Interviewer: The target is a liver-like fatty acid-binding protein from Enteropneusta.

Target sequence: MAGCDTADLVGKWELVRHENSEALFAAIGVPEELRQKMAAIKNTMDIQEQDGDWVITETTFPGQPDRVQKFRLGQEEELPTLFGKRKCIVTLEGGKLMNRSANPEEPIEFVGCREVINGELVVKAILPKKDVVGTAYYAKIG

Starting minibinder sequence: MSLEELEAEQERLYGEGFALNQRILDLRAENGGAANSEAYRRVRRRHREVMRRLREVRREKAAAQ

Here is the predicted structure of the unmutated complex.
Amino acid sequence: MAGCDTADLVGKWELVRHENSEALFAAIGVPEELRQKMAAIKNTMDIQEQDGDWVITETTFPGQPDRVQKFRLGQEEELPTLFGKRKCIVTLEGGKLMNRSANPEEPIEFVGCREVINGELVVKAILPKKDVVGTAYYAKIG
Amino acid sequence: MSLEELEAEQERLYGEGFALNQRILDLRAENGGAANSEAYRRVRRRHREVMRRLREVRREKAAAQ
Repeated sequence: MAGCDTADLVGKWELVRHENSEALFAAIGVPEELRQKMAAIKNTMDIQEQDGDWVITETTFPGQPDRVQKFRLGQEEELPTLFGKRKCIVTLEGGKLMNRSANPEEPIEFVGCREVINGELVVKAILPKKDVVGTAYYAKIG
Repeated sequence: MSLEELEAEQERLYGEGFALNQRILDLRAENGGAANSEAYRRVRRRHREVMRRLREVRREKAAAQ
């Protein structure tokens, strides 16, 4: 892993700001009563990798289970996502960790992107068929 | 209910609402978007009940302030 962009992603991260999250939540059917509260949650994301085995753990809502994704790059995996449990393929593309639905014919096709820009973890959730992008920015905490 | 009790109830309802929303998305995915099972309808019904209660709590909190 020395000399690989994956080292920049590994660590513990805390949400510090986001853009367009309420529109993203609306696009996936989150009711109005819940959207603002979901957008206000300050989650953490723990990204670990060892010998090609990735584990990403996100807190979700106080008192609710964390979202845990375990995968190997290029392999189809059923992963819990913001859009529900979906078959995905995760790849590393120029320092970006890209998560794509494995079956783009599904009703909710999505693309996820994680990358480090200027020391911040930038996470994008993209719904191409709905022309919606939500972006979350995380600061490293460990 | 006191303001503190309403706030606690609201937080519980937000958590349940979040969990139900994720469950709905999971159920929609399981059958290629053709989720029309009794389990799905039950989850959808509870989800609507939680949203209704959240609207009531919001109104009650406003009246208590």

Designer: The structures are computed rather than measured, as is every judgment of whether a mutation strengthens, weakens or preserves binding.

Interviewer: The first candidate is N21F, in the binder's first helix, where Asn21 rests against the target's Val30. What happens?

Designer: Computed binding stays about level. The larger ring covers the target's loop region from Ile28 to Pro31, but the added coverage brings no clear advantage, so the starting design remains the baseline.

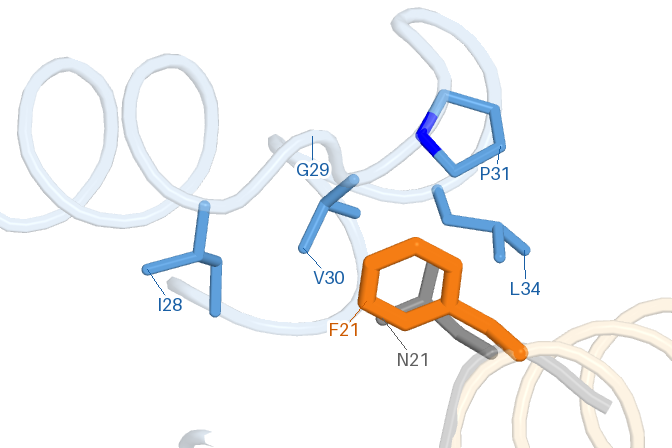
N21F beside target residues Ile28, Gly29, Val30, Pro31 and Leu34, with the old side chain in gray, the new one in orange and the target's residues in blue. Here and below, any dashes link polar atoms that lie close in one sampled model; the description keeps to bonds found in a majority of the models.

Interviewer: Further along that helix, Ala29 sits against the target's Arg86. How does A29N fare?

Designer: It performs much like the baseline in silico. Asn29 hydrogen-bonds to the target's backbone at Phe83 and Lys85, in place of the Arg86 contact. The new bonds may only repay the cost of taking an amide out of water.

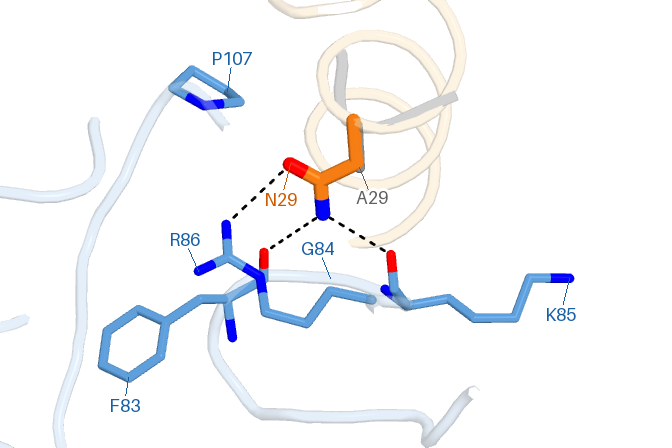
A29N with the target's Phe83, Gly84, Lys85, Arg86 and Pro107.

Interviewer: The binder's Asp26 touches the target's Lys85 and hydrogen-bonds to its backbone. What about D26E?

Designer: That is expected to hurt. Glu26 still lies against Lys85, but the hydrogen bond is gone. The charge is the same, so the likely problem is geometry: an extra methylene puts the carboxylate out of register with the backbone.

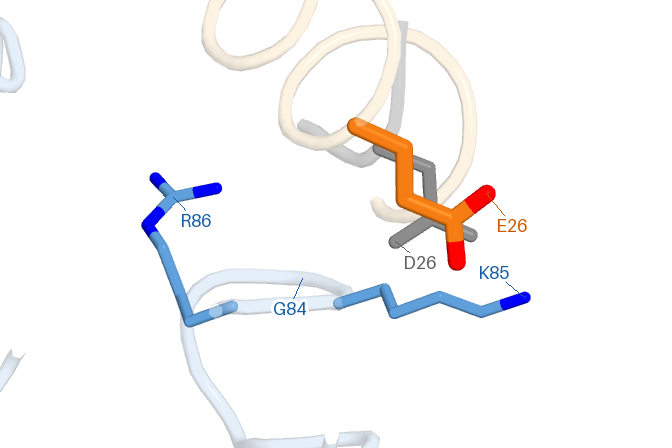
D26E with the target's Gly84, Lys85 and Arg86.

Interviewer: Phe18, on the first helix, nestles among the target's Met38, Thr60, Phe61 and Gln64. What does F18Y do?

Designer: Predicted affinity is essentially unchanged. Tyr18 keeps those neighbours, and its hydroxyl adds a hydrogen bond to the target's Arg67. The aromatic ring they share probably does most of the work.

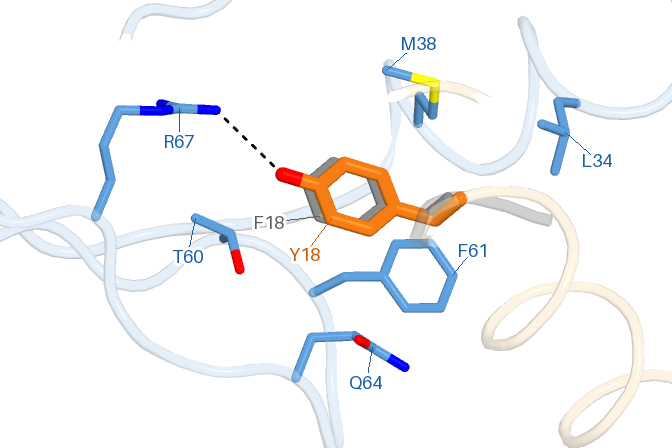
F18Y among the target's Leu34, Met38, Thr60, Phe61, Gln64 and Arg67.

Interviewer: One turn earlier, the binder's Tyr14 lies against the target's Leu34, Lys37 and Phe61. And with Y14E?

Designer: It comes out about even in silico, so Tyr14 stays. Glu14 touches the same residues and forms a salt bridge with Lys37. Meanwhile the binder's Glu11 loses its own bridge to that lysine, Leu54 loses contact with the target's Glu33, and Arg58 loses its bridge to the target's Glu32. Gains and losses may cancel.

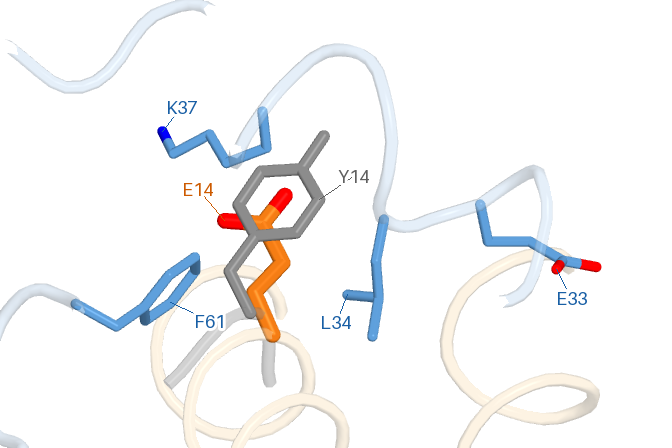
Y14E with the target's Glu33, Leu34, Lys37 and Phe61.

Interviewer: E11D shortens the binder's Glu11, which is paired with the target's Lys37. What is the result?

Designer: Computed binding holds steady. Asp11 only grazes Lys37, and the binder's Leu54 and Arg58 again lose their contacts. Neither salt bridge, from Glu11 or from Arg58, seems essential, perhaps because water competes well for exposed charges.

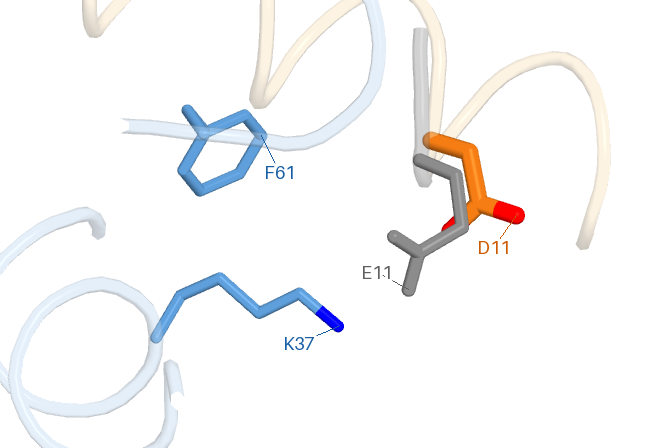
E11D with the target's Lys37 and Phe61.

Interviewer: Ala19, in the first helix, has only a glancing contact with the target's Gln64. How does A19S compare?

Designer: No real change in affinity is predicted. Ser19 is just as peripheral to Gln64, so its hydroxyl apparently has little to add or disturb.

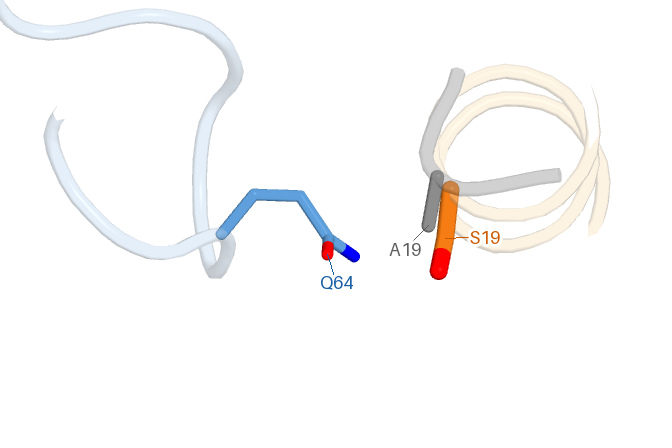
A19S beside the target's Gln64.

Interviewer: On the binder's second helix, Met51 covers the target's Pro31, Glu33 and Leu34. What comes of M51F?

Designer: The predictions put it on a par with the baseline. Phe51 covers the same patch. Elsewhere in the binder, Leu25 picks up the target's Ile28, while Leu54 and Arg58 lose their contacts. Either a flexible or an aromatic hydrophobic side chain seems to fit.

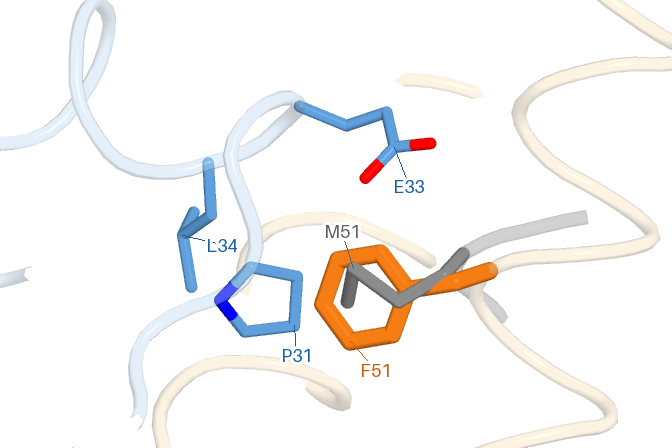
M51F against the target's Pro31, Glu33 and Leu34.

Interviewer: F18K replaces the binder ring that sits among the target's Met38, Thr60, Phe61 and Gln64. How does it do?

Designer: Computed binding falls sharply, and the candidate has no reliable modelled placement on the target, so there are no new contacts to describe. Lysine would remove the ring and bring a positive charge into a largely nonpolar site near the target's Arg67. Since tyrosine is tolerated, I infer that this position needs aromatic bulk.

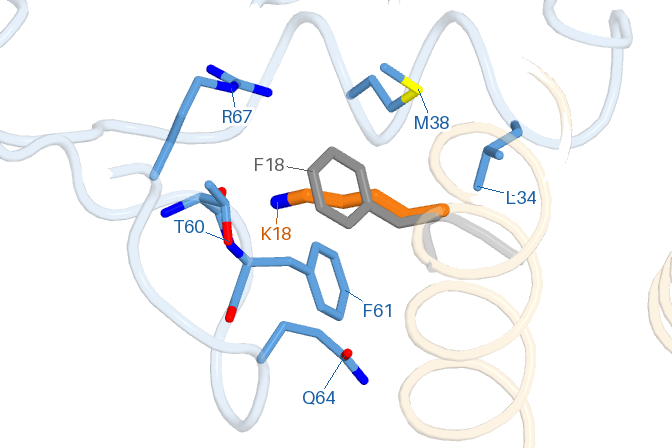
F18K laid onto the baseline's pose, with the target's Leu34, Met38, Thr60, Phe61, Gln64 and Arg67.

Interviewer: His47, on the second helix, leans on the target's Pro31. What about H47L?

Designer: It outperforms the baseline in silico and is carried forward. Leu47 leans on the same proline, while the binder's Leu54 and Arg58 lose their holds on the target's Glu33 and Glu32. The contacts alone don't explain the gain. A nonpolar side chain may suit the surroundings of Pro31 better than a polar imidazole does.

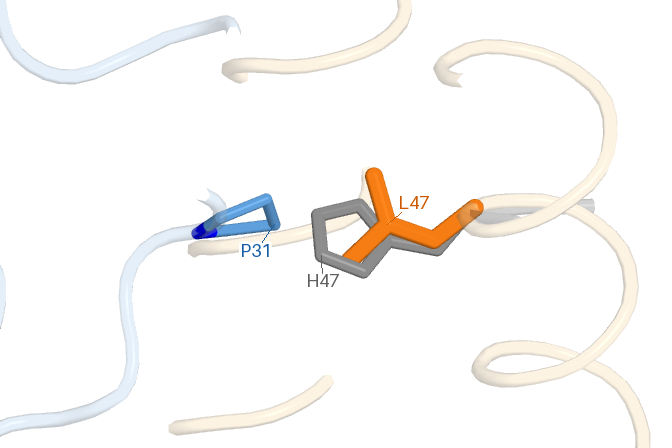
H47L beside the target's Pro31.

Interviewer: The baseline now has Leu47 against the target's Pro31. What does L47P do?

Designer: It is expected to reduce affinity. Pro47 makes no lasting contact with the target, although the binder's Arg58 regains its salt bridge with the target's Glu32. Proline lacks the backbone NH that a helix relies on, so it probably distorts the second helix.

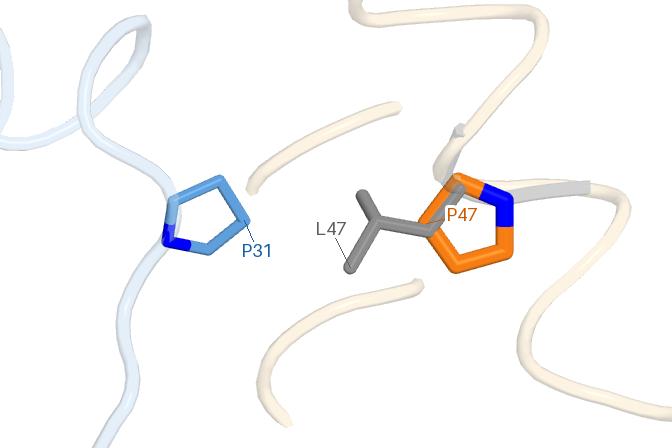
L47P beside the target's Pro31.

Interviewer: The binder's Glu11 still forms its salt bridge with the target's Lys37. How does E11L fare?

Designer: This candidate underperforms in silico. Leu11 touches the target's Pro62 instead. Aspartate is tolerated here, on the starting design, with hardly any contact, so the cost may come from losing negative charge near Lys37 more than from losing that particular bridge.

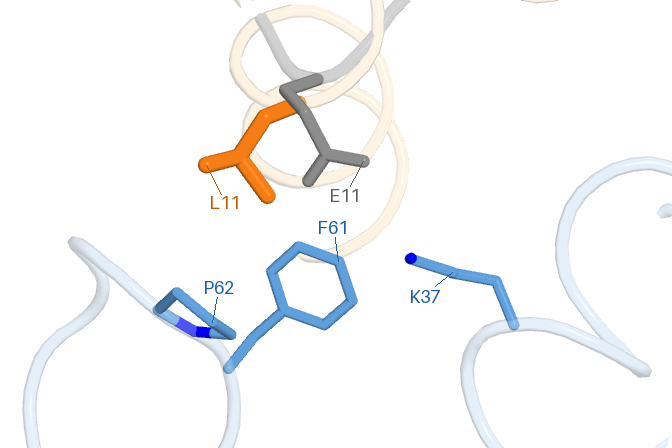
E11L with the target's Lys37, Phe61 and Pro62.

Interviewer: In this baseline, Leu54 on the second helix only brushes the target's Glu33 and Leu34. And L54I?

Designer: It is expected neither to help nor to hurt. Ile54 brushes the same residues, and a change of branching probably matters little at the rim of the interface.

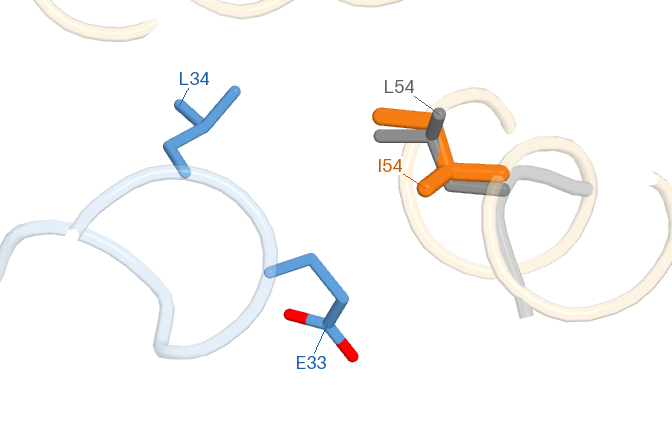
L54I with the target's Glu33 and Leu34.

Interviewer: L47V shortens the binder side chain resting on the target's Pro31. What follows?

Designer: Computed binding is about the same, and leucine stays. Val47 scarcely reaches Pro31, so close packing there is unlikely to be the whole reason leucine is favored over histidine. Being nonpolar while leaving the helix intact would fit all the residues tried here.

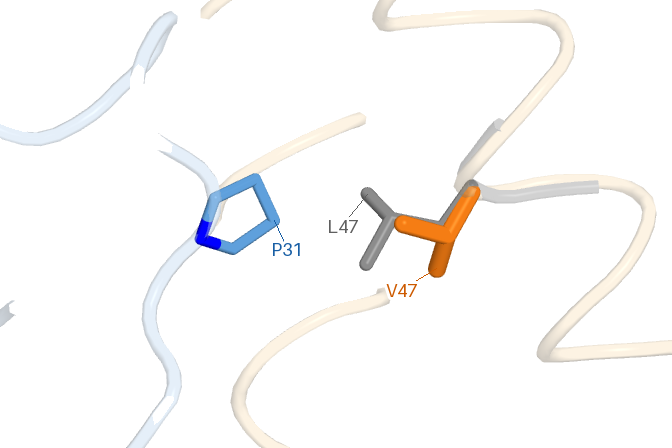
L47V beside the target's Pro31.

Interviewer: The binder's Tyr14 now contacts the target's Lys37 and Phe61. What is the effect of Y14F?

Designer: The two are roughly tied in silico. Phe14 keeps the same contacts, which suggests that the tyrosine hydroxyl contributes little.

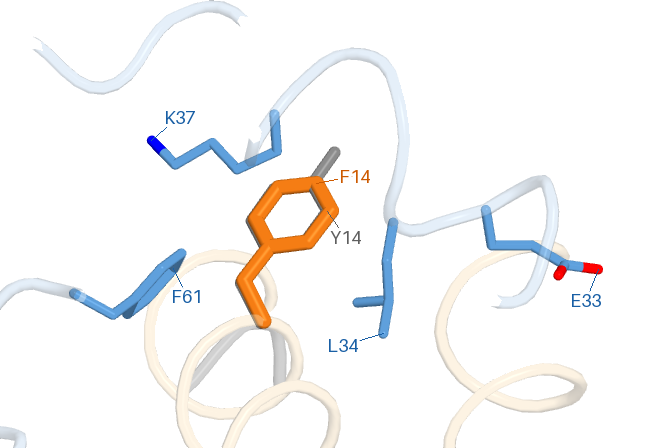
Y14F with the target's Glu33, Leu34, Lys37 and Phe61.

Interviewer: How about N21H, where the binder's Asn21 lies on the target's Val30?

Designer: Predicted affinity doesn't move appreciably. His21 touches the target's Gly29 as well as Val30, and the binder's Asp26 settles against the target's Lys85. As with phenylalanine, covering more of this loop seems to earn nothing.

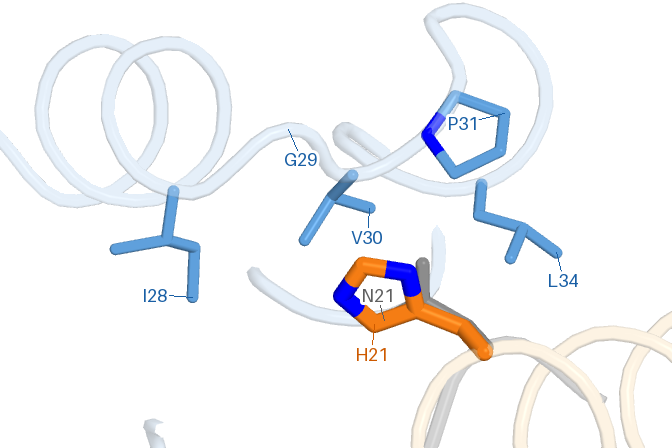
N21H with the target's Ile28, Gly29, Val30, Pro31 and Leu34.

Interviewer: The binder's Asp26 hydrogen-bonds to the backbone of the target's Lys85. What happens with D26A?

Designer: Computed binding goes down. Ala26 has no consistent contact with the target. Glutamate and alanine both give up the same hydrogen bond and both do worse, which points to aspartate's particular reach and its carboxylate together.

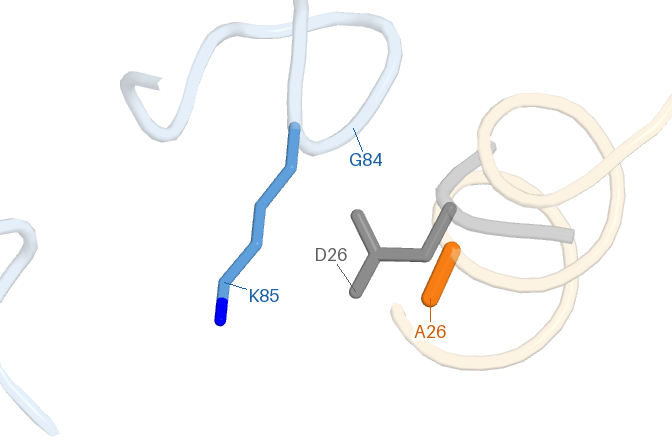
D26A with the target's Gly84 and Lys85.

Interviewer: Y14E comes up again, this time with Leu47 in the binder and Tyr14 against the target's Lys37 and Phe61. How does it compare?

Designer: Here it is expected to enhance affinity, and it becomes the baseline. Glu14 touches the target's Leu34 as well as Lys37 and Phe61. The binder's Asn21 gains the target's Pro31, while Glu11 loses its bridge to Lys37. Glu14 forms no bridge of its own this time, but its methylenes can pack while its charge may still complement the lysine.

Why the mutation is neutral earlier is uncertain. On the starting design it also costs the binder's Leu54 and Arg58 contacts, which this baseline has already given up. A mutation's predicted value can depend on the sequence around it.

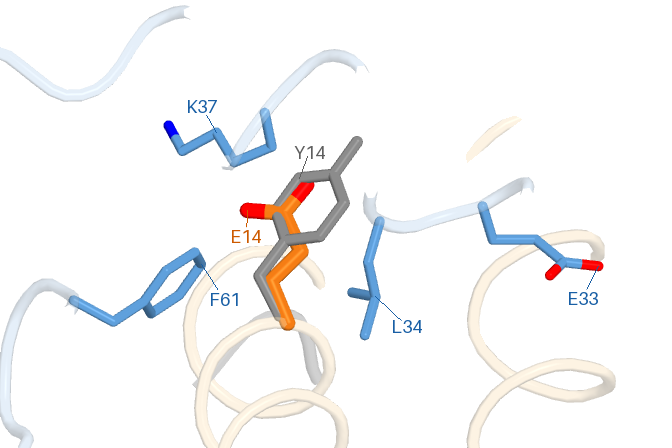
Y14E in the Leu47 binder, with the target's Glu33, Leu34, Lys37 and Phe61.

Interviewer: Which design is best overall?

Designer: The one carrying H47L and Y14E. It outperforms the starting design in silico, and its interface is predicted with confidence.

Final sequence: MSLEELEAEQERLEGEGFALNQRILDLRAENGGAANSEAYRRVRRRLREVMRRLREVRREKAAAQ

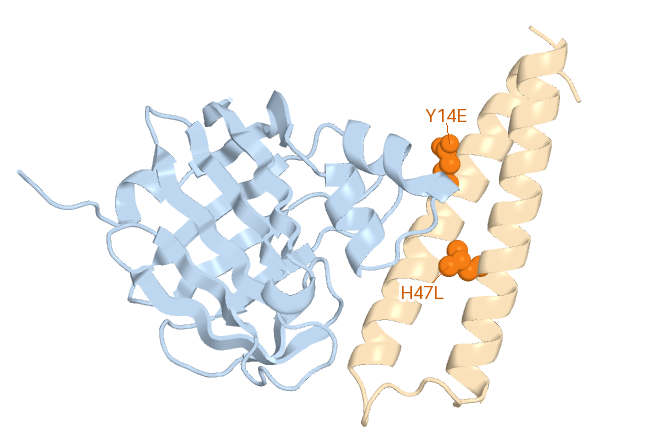
The whole final complex, with the target in pale blue, the binder in pale orange and the side chains that differ from the start as orange spheres.

Interviewer: So what does this target want from a binder?

Designer: On the binder's first helix, the predictions favor an aromatic ring at position 18, either phenylalanine or tyrosine, set among the target's Met38, Thr60, Phe61 and Gln64. They favor aspartate at 26, to meet the backbone of the target's Lys85. Near the target's Lys37 they prefer an acidic residue at 11 and, once Leu47 is present, glutamate at 14.

On the second helix, they favor leucine or valine at 47, by the target's Pro31, and accept methionine or phenylalanine at 51, over its Pro31, Glu33 and Leu34.

The final model also has the binder's Gly15 backbone hydrogen-bonded to the target's Gln64, Leu25 against its Phe83, and Arg55 in a salt bridge with its Glu33, though no candidate changes those residues. The binder's Arg58 now hydrogen-bonds to the backbone of that same Glu33.

Binder positions 19, 21, 29 and 54 tolerate the substitutions tried, and extra contacts at 21 and 29 bring no predicted gain. The predictions argue against glutamate or alanine at 26, leucine at 11, proline at 47 and, most strongly, lysine at 18.